# An antibody against a strand-and-loop site on an Oscillospiraceae sporulation protein

An arginine stands on a β-strand of this sporulation protein from Oscillospiraceae, offering a positive charge, hydrogen-bond donors and a long flank to lean against. Other basic side chains and patches of nonpolar surface surround it. The binder is an antibody Fv, with heavy (HC) and light (LC) chains each numbered sequentially. All structures here are modelled, and all outcomes are computed from them rather than measured.

Target sequence: MKRKKRANKEPFRINVVEMAMQPRLEIFGNRELVIDGCAGVLEYSAEKIRVRYGRMVLQIGGRNLKISNLGAKSLSVTGFFTGFEFLS

Starting antibody: VH: QVQLVQSGAEVKETGESLNISCKVSGNSFTNLYISWVRQMPGNGLEWMGRINLEDSDTNYRPSFQGHVTISADKSTSTAYLQWRSLKASDTAMYYCARPPTFSGFWLGPNGGFAIWGQGTMVTVSS VL: EIVMTQSPLTLPVTPGAPASISCRSSQSLLDSYGSDLLDWYLQKPGQSPQLLIYLASMRASGVPDRFSGSGSGTDFTLKISRVEAEDVGVYYCMQSRKGPDFGQGTRLEIK

In silico complex, binder last:
């Protein structure tokens, strides 16, 4: 899908029709993270969560992992994180 | 952790009504989607439709539209598959299935059926 | 609907030998995020189906690494590097890009 910035007086800068916004991961200590632009949850347990992350799969390892819903395409995970892996 | 527990086997006659169930257990009722899958004797798997347990938004494969009713009871975290008038061709194993246990913000109803019920055998005699 | 075509429909295999199952879709399964929305399931005799592979190549947790999936777009393959007796059953591909459609199944048998 083509993305075009809302133009006030800026020139049109996008030369390529592209997909939705790139996913973004923010980690706060080892107890909370937020993902923006996630395409879905693939596996979910208290010890392991896998989510779609662009073309990849993000695996979150830990204990007492819980997902909360922050918005339409964003999610938050709380718990005790022990690892993060990007799988393809 | 999360389980789908289906109602027991049914032996029915043509023309009778039937309601079979699929109860979600082991987690909160924040689970969004349950799909129903039919397997006729000796045949493959056939997706029938799905329901969002949160708002009862329902989608059917066109060939099943009007032939069965999919519904849910949010308070009991249970999905239902219902017939008003059974036919002999309804003889089949019926499974409920769902993507990984999470609901709330991603409406990804379409696959990764990691969790399946045990199946409900329905036998319809003439 | 997307037509899902599997081959072969019956696959006799000697124990320890590799096996390969093809799945073709009538439309591309690639989504806007660049992933192929194709699952593989195994239904062992008398059991419910179990998920083996999702996103064409991602092995579900707990699935042995002798199972692998590959392909993109409309042409997909499931491989078993060394078939074991417990692998007997019917294998289904399923598209998950739209309302799901299963392939017709491939019965893997020990000969």
């Amino acid at each position: 899908m083509k993305r075009k910035k809302r133009a006030n007086k800026e020139p049109f800068r996008i030369n390529v029709v592209e997909m939705a916004m790139q996913p973004r991961l923010e980690i706060f200590g080892n107890r909370e993270l937020v993902i923006d632009g996630c395409a879905g949850v693939l596996e979910y347990s208290a010890e392991k969560i896998r989510v779609r992350y662009g073309r990849m799969v993000l695996q979150i390892g830990g204990r007492n992992l819980k997902i909360s819903n922050l918005g339409a395409k964003s999610l938050s995970v709380t718990g005790f994180f022990t690892g993060f892996e990007f799988l393809s | 952790q999360v389980q789908l527990v289906q109602s027991g086997a049914e032996v029915k006659e043509t023309g009778e009504s039937l309601n079979i169930s699929c109860k979600v257990s082991g987690n909160s009722f924040t689970n969004l989607y349950i799909s129903w899958v039919r397997q006729m004797p000796g045949n493959g798997l056939e997706w029938m439709g799905r329901i969002n347990l949160e708002d009862s938004d329902t989608n059917y494969r066109p060939s099943f539209q009007g032939h069965v009713t999919i519904s849910a009871d949010k308070s009991t975290s249970t999905a239902y598959l219902q017939w008003r008038s059974l036919k002999a061709s309804d003889t089949a194993m019926y499974y409920c299935a769902r993507p990984p246990t999470f609901s709330g913000f991603w409406l990804g109803p379409n696959g990764g059926f990691a969790i399946w019920g045990q199946g409900t055998m329905v036998t319809v005699s003439s | 609907e997307i037509v899902m075509t599997q081959s072969p429909l019956t696959l006799p295999v000697t124990p320890g030998a590799p096996a390969s199952i093809s799945c073709r879709s009538s439309q591309s399964l690639l989504d806007s995020y660049g992933s192929d929305l194709l699952d593989w399931y195994l239904q062992k005799p008398g059991q419910s189906p179990q998920l083996l592979i999702y996103l064409a190549s991602m092995r579900a947790s707990g699935v042995p690494d002798r199972f692998s999936g590959s392909g993109s777009g409309t042409d997909f393959t499931l491989k078993i590097s060394r078939v074991e007796a417990e692998d007997v059953g019917v294998y289904y591909c399923m598209q998950s890009r739209k309302g799901p459609d299963f392939g017709q199944g491939t019965r893997l048998e020990i000969k």

Antibody residues carry HC or LC, and unprefixed residues belong to the target. Each variant is built on the current lead, initially the starting antibody, and its swaps are kept only if it improves on that lead.

At the outset, LC D31 forms a salt bridge with the arginine, R52. LC Y54 and CDR-L2 meet the strands bearing E43 and R50, while CDR-H3 lays aromatic rings against the neighboring surface.

## CDR-L1 and the aromatic contacts

LC Y33K + LC G34S is a poorer predicted binder. In the lead, LC Y33 hydrogen-bonds to K73 and LC G34 grazes R55. The variant cannot be placed reliably, so its contacts are unknown. A lysine may be unwelcome among these positive charges, but the serine could also contribute.

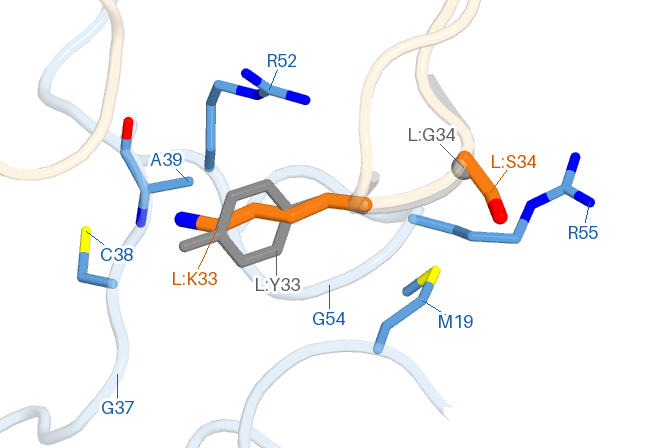
LC Y33K + LC G34S overlaid on the lead's pose near A39, R52 and R55, with old side chains gray, new ones orange and target residues blue. Throughout, dashed lines are the polar contacts of just the one model drawn; the text counts only contacts that most of the models share.

HC F105L + LC Y54E also gives a poorer predicted binder, again without a dependable pose. HC F105 lies against A72 and K73 in the lead, while framework residue LC Y54 covers L42 and E43 and hydrogen-bonds to E43 and R50. Both rings go at once, and the new glutamate could repel E43.

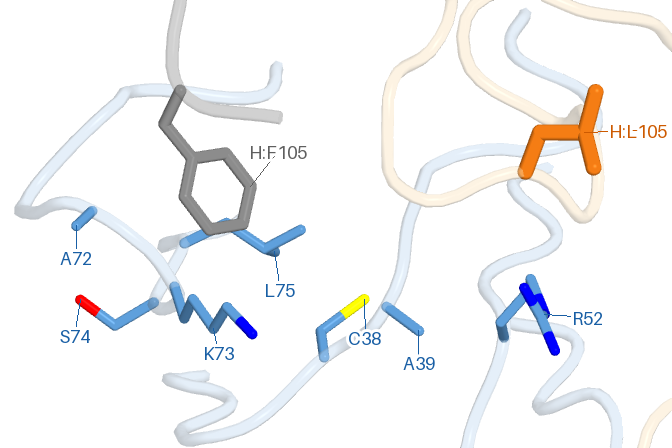
HC F105L overlaid on the lead's pose near A72 and K73.

With HC G108K + LC S35G, the antibody is a far better predicted binder, and this becomes the current lead. LC 35 gives up its hydrogen bond to R52 and only brushes it, while HC 108 has no lasting target contact as either residue. Elsewhere, HC W106 gains A72 and LC Y33 gains M21, although HC F105 leaves K73. The loops may be settling more favorably, but neither swap can be credited alone.

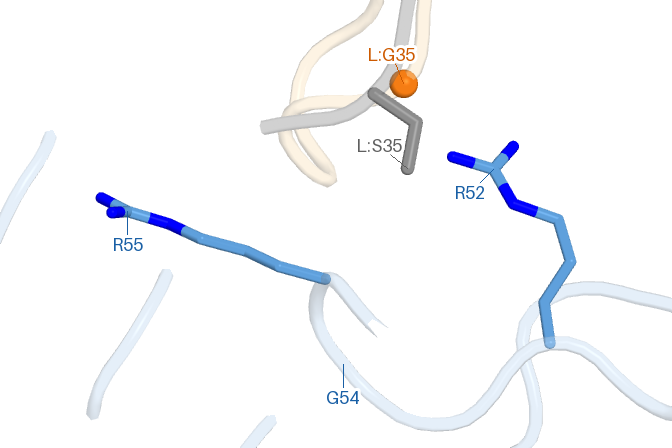
LC S35G beside R52, G54 and R55.

HC F102V + LC Y33R makes a much poorer predicted binder. By this stage HC F102 rests against Y44 and I67, and LC Y33 against M21 and A39. No trustworthy pose emerges for the variant. Valine has less reach than phenylalanine and arginine adds charge at a nonpolar contact, so either could be costly.

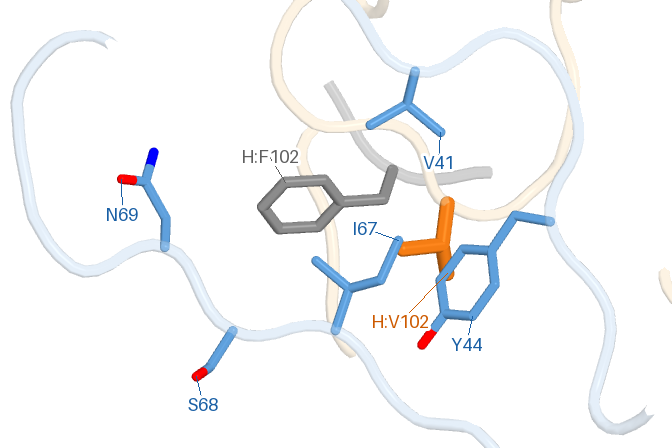
HC F102V overlaid on the lead's pose near V41, Y44 and I67.

## CDR-L2 and the target's strands

LC A60K is a better predicted binder and takes over as the current lead. Like the alanine, the lysine only skims E43 and R50. New contacts appear between HC F29 and K66 and between LC S61 and K48. Attraction to E43 is conceivable, but no salt bridge is seen, and the local contacts do not explain the gain.

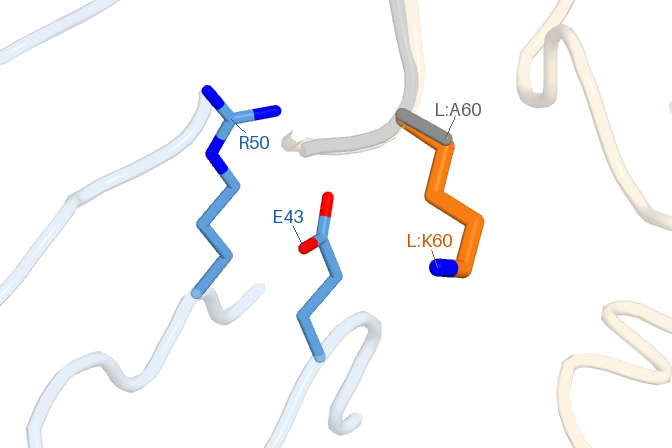
LC A60K near E43 and R50.

HC G112I + LC M58I yields a better predicted binder, and both swaps are carried forward. The branched LC I58 keeps the methionine's nonpolar partners, V57 and L87, and adds S88. HC I112 lightly touches L42, where glycine had no steady contact. The pose also shifts: HC F102 meets G40, HC F105 regains K73, and LC Y33 forms a backbone-to-backbone hydrogen bond with R55. Meanwhile HC F29 leaves K66 and LC L55 leaves L42. The benefit may come from this overall reseating.

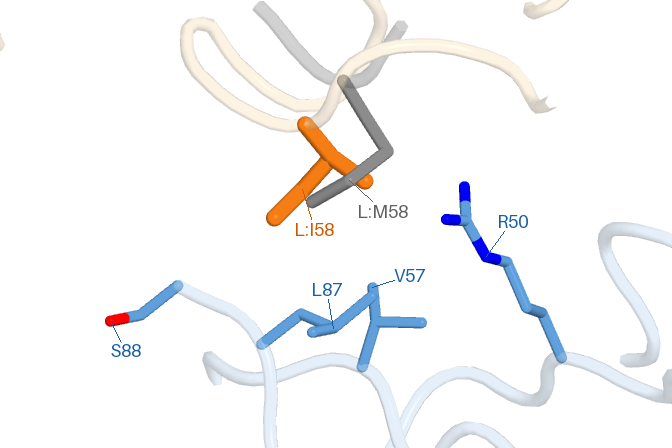
LC M58I among R50, V57, L87 and S88.

## CDR-H3 and its surroundings

HC W106S, on its own, is a far poorer predicted binder. The tryptophan lies against A39 in the current lead, and with serine the model finds no convincing arrangement. An alanine leaves room for a broad ring to approach closely, and serine probably cannot fill that space.

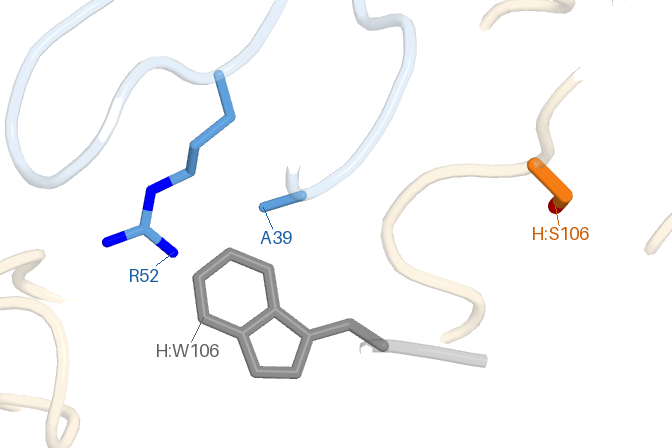
HC W106S overlaid on the lead's pose near A39 and R52.

A much poorer predicted binder results from HC T101L + LC G35E. Where threonine only grazed V41, HC L101 forms a backbone hydrogen bond with it and nestles against V41 and Y44. LC E35 presses against R52 and R55, which glycine only brushed, but forms no salt bridge. LC Y33 loses its backbone bond to R55, and LC L55 loses contact with R52. The added bulk may displace more useful interactions than it creates.

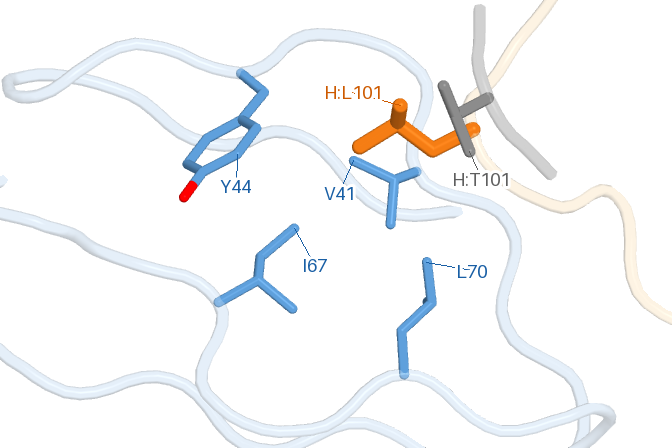
HC T101L near V41, Y44, I67 and L70.

HC W106E is a poorer predicted binder. The contact with A39 disappears, and the glutamate makes only a glancing approach to M21. Although the site is rich in positive charge, an acid here finds no salt-bridge partner and apparently cannot replace the ring's nonpolar surface.

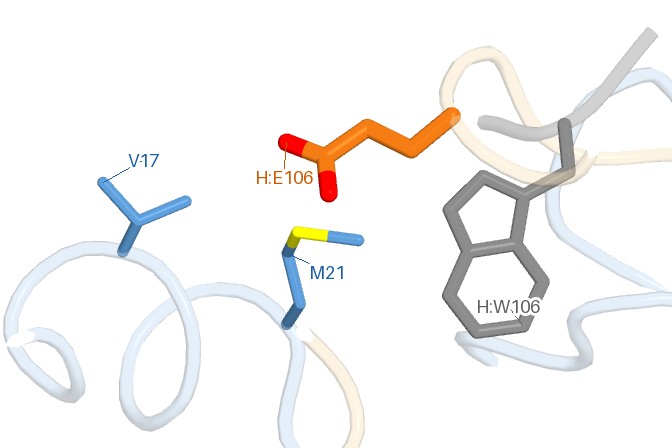
HC W106E near V17 and M21, with the earlier binder overlaid on the new pose.

HC L53P + HC S103A likewise produces a poorer predicted binder. HC 53, in CDR-H2, makes no steady contact before or after, and HC 103 loses its faint touch on G71 and A72. HC F102 trades G40 for Y44, while HC F105 gains V41 and L75. These contacts do not account for the decline, though proline could alter the loop's shape.

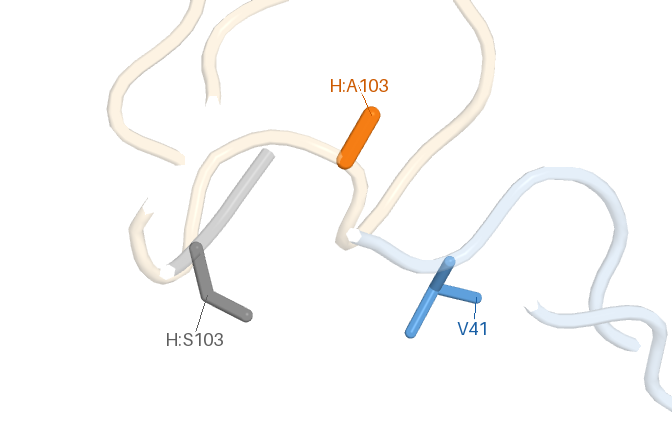
HC S103A near V41, with the earlier binder overlaid on the new pose.

HC F29L + HC W106S is a far poorer predicted binder, with no reliable placement. In the current lead, HC F29 of CDR-H1 covers Y44 and I67, and HC W106 covers A39. Since the serine swap does comparable harm alone, this pair says little about the leucine.

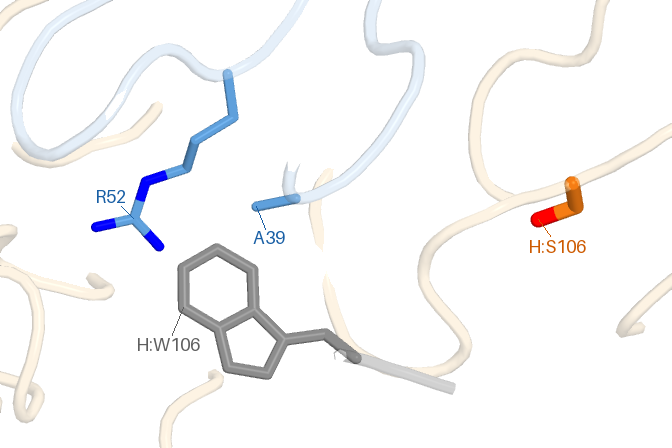
HC W106S overlaid on the lead's pose beside A39 and R52.

HC T101W is about as good a predicted binder as the current lead, which stays in place. The tryptophan turns a slight touch on V41 into a firm contact, while HC F102 loses G40. The position evidently accepts bulk, but the gain and loss may cancel.

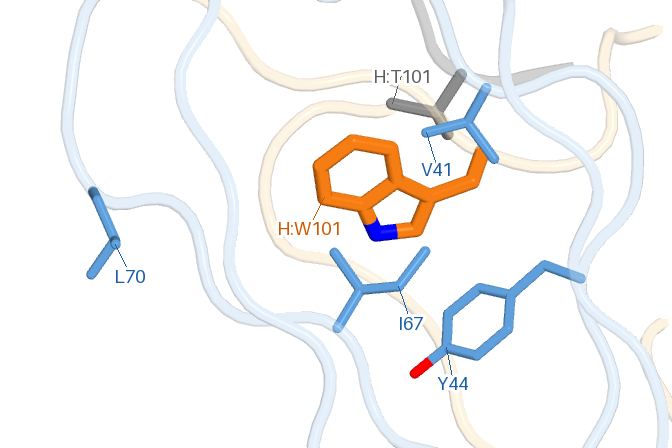
HC T101W near V41, Y44, I67 and L70.

HC G104K + HC W106S comes out as a poorer predicted binder. HC K104 skims only A72, where glycine skimmed G71 too, and HC S106 has no steady partner in place of A39. The HC F102 contact with G40 and the LC Y33 backbone bond to R55 also go. The decline is milder than with the serine alone, for reasons the contacts do not reveal.

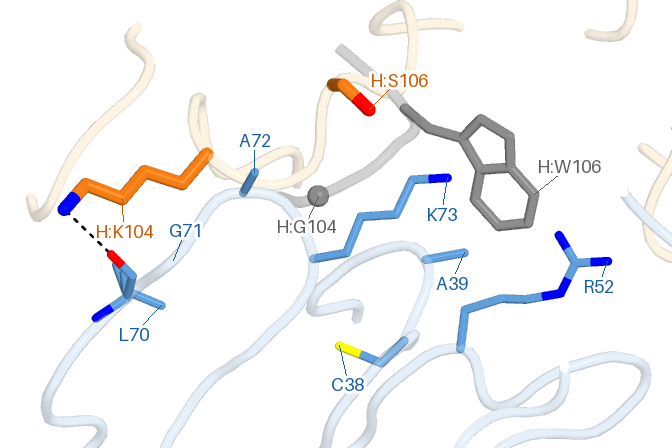
HC G104K + HC W106S near A39, G71, A72 and K73.

## The LC around R52 and E43, and the adjoining HC

HC S103L + LC D31F gives a poorer predicted binder. LC F31 forfeits the salt bridge with R52 and finds no other partner, and HC 103 moves from grazing G71 and A72 to grazing A39. HC W106 gains G54 and the LC G34 backbone bonds to R52, but HC F105 leaves K73 and LC Y33 loses its bond to R55. The missing charge pair is a plausible cause, though not an isolated one.

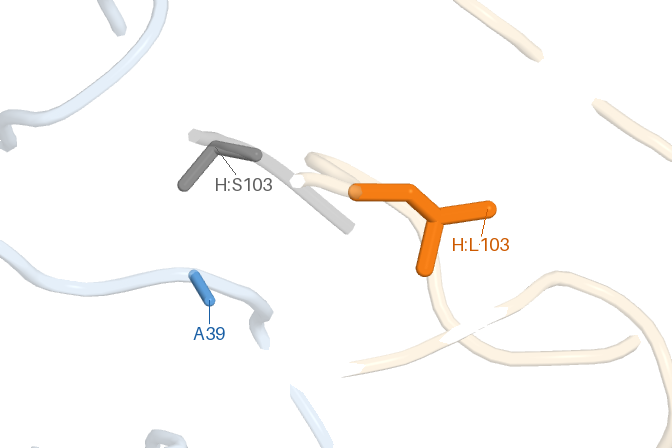
HC S103L near A39, with the earlier binder overlaid on the new pose.

LC S61F is a far poorer predicted binder. The serine's side chain hydrogen-bonds to E43 and K48. Phenylalanine keeps the backbone bond to E43 but can only lean against E43, K48 and R50, and LC I58 loses V57. A ring among these charged groups probably deprives them of polar partners and nudges CDR-L2 out of position.

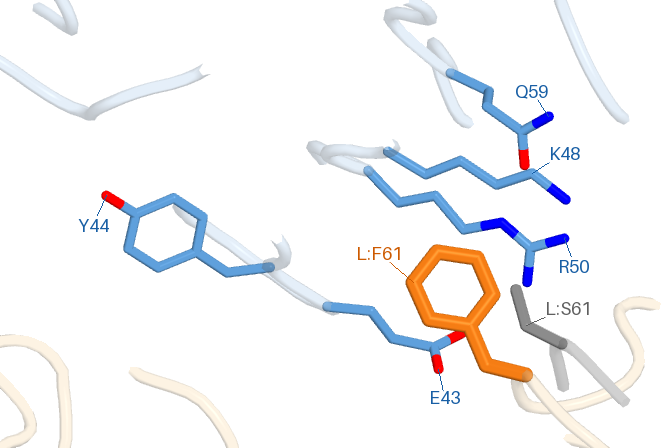
LC S61F among E43, K48 and R50.

LC S32E + LC G34L also makes a much poorer predicted binder. LC E32 just reaches R55, where serine had no stable contact. LC L34 replaces glycine's light touch on R52 and R55 with close packing and a backbone hydrogen bond to R52. However, the LC D31 salt bridge breaks and HC F102 loses G40. Crowding the arginine may cost it its charged partner.

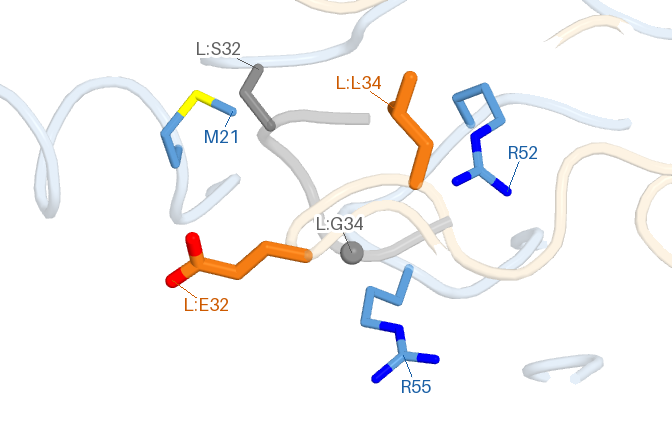
LC S32E + LC G34L near M21, R52 and R55.

With HC T101I + LC L55Q, the antibody is a far poorer predicted binder. HC I101 gains a backbone hydrogen bond with V41, and LC Q55 keeps the leucine's contact with R52 while adding a hydrogen bond. HC S103 also bonds to the backbones of C38 and K73, although HC F102 leaves G40. The contacts offer no clear reason for so large a decline. New hydrogen bonds need not help, since polar groups must shed water to form them.

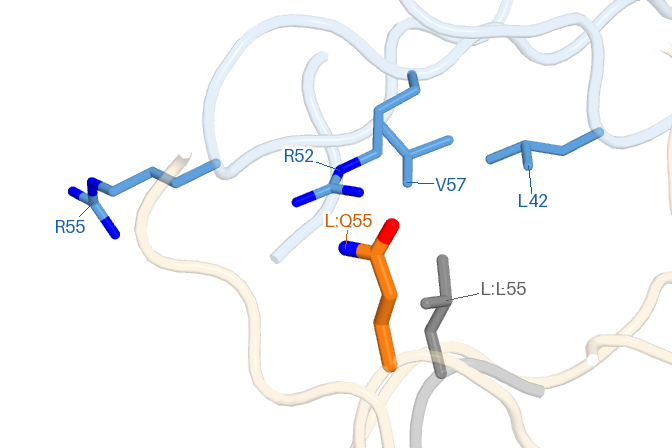
LC L55Q near L42, R52, R55 and V57.

HC F105L + LC D31N is a much poorer predicted binder, and its pose is too uncertain to interpret. In the lead, HC F105 lies along K73 and LC D31 pairs with R52. Asparagine keeps the aspartate's shape without its charge, and leucine stays nonpolar without the flat ring. Either loss could matter.

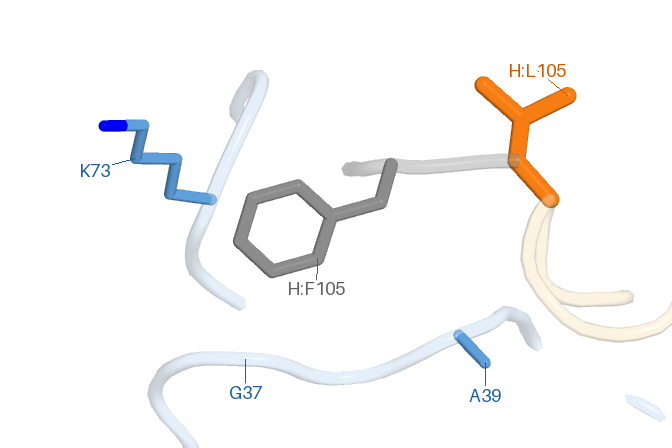
HC F105L overlaid on the lead's pose near G37, A39 and K73.

## The complex and the target's preferences

The best design carries HC G108K + HC G112I + LC S35G + LC M58I + LC A60K. It is a far better predicted binder than the starting antibody, though its modelled interface is only moderately certain.

Final antibody: VH: QVQLVQSGAEVKETGESLNISCKVSGNSFTNLYISWVRQMPGNGLEWMGRINLEDSDTNYRPSFQGHVTISADKSTSTAYLQWRSLKASDTAMYYCARPPTFSGFWLKPNGIFAIWGQGTMVTVSS VL: EIVMTQSPLTLPVTPGAPASISCRSSQSLLDSYGGDLLDWYLQKPGQSPQLLIYLASIRKSGVPDRFSGSGSGTDFTLKISRVEAEDVGVYYCMQSRKGPDFGQGTRLEIK

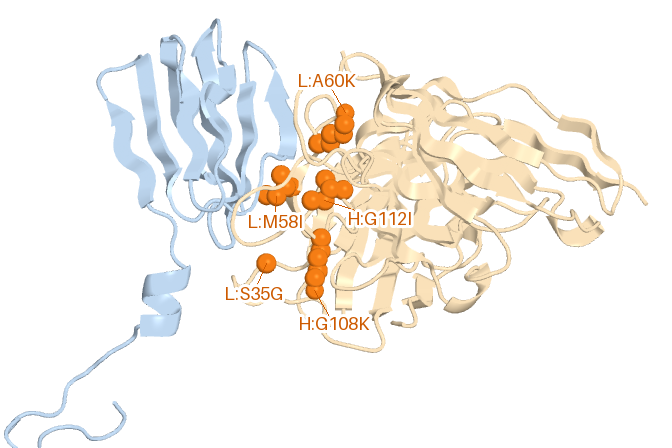
The whole final complex, with the target pale blue, the antibody pale orange and side chains that differ from the start as orange spheres.

The predictions most clearly favor a large aromatic residue at HC 106, against A39, and a small hydrogen-bonding residue at LC 61, between E43 and K48. Single swaps support both, and another supports lysine over alanine at LC 60. HC 101 tolerates tryptophan without benefit.

Paired swaps give less certain support for an acid at LC 31 facing R52, leucine at LC 55, glycines at LC 34 and LC 35, and isoleucine at LC 58 against V57 and L87. They also favor keeping the rings of HC F102 by A39 and G40, HC F105 along K73, LC Y33 by M21 and R52, and LC Y54 across L42, E43 and R50.

The predictions disfavor shrinking these rings, putting positive charge at LC 33, crowding R52 and placing a bulky nonpolar group at LC 61. Extra contacts are no guarantee of improvement here: the favored binder keeps its aromatic cover and its polar partners while leaving the arginine room.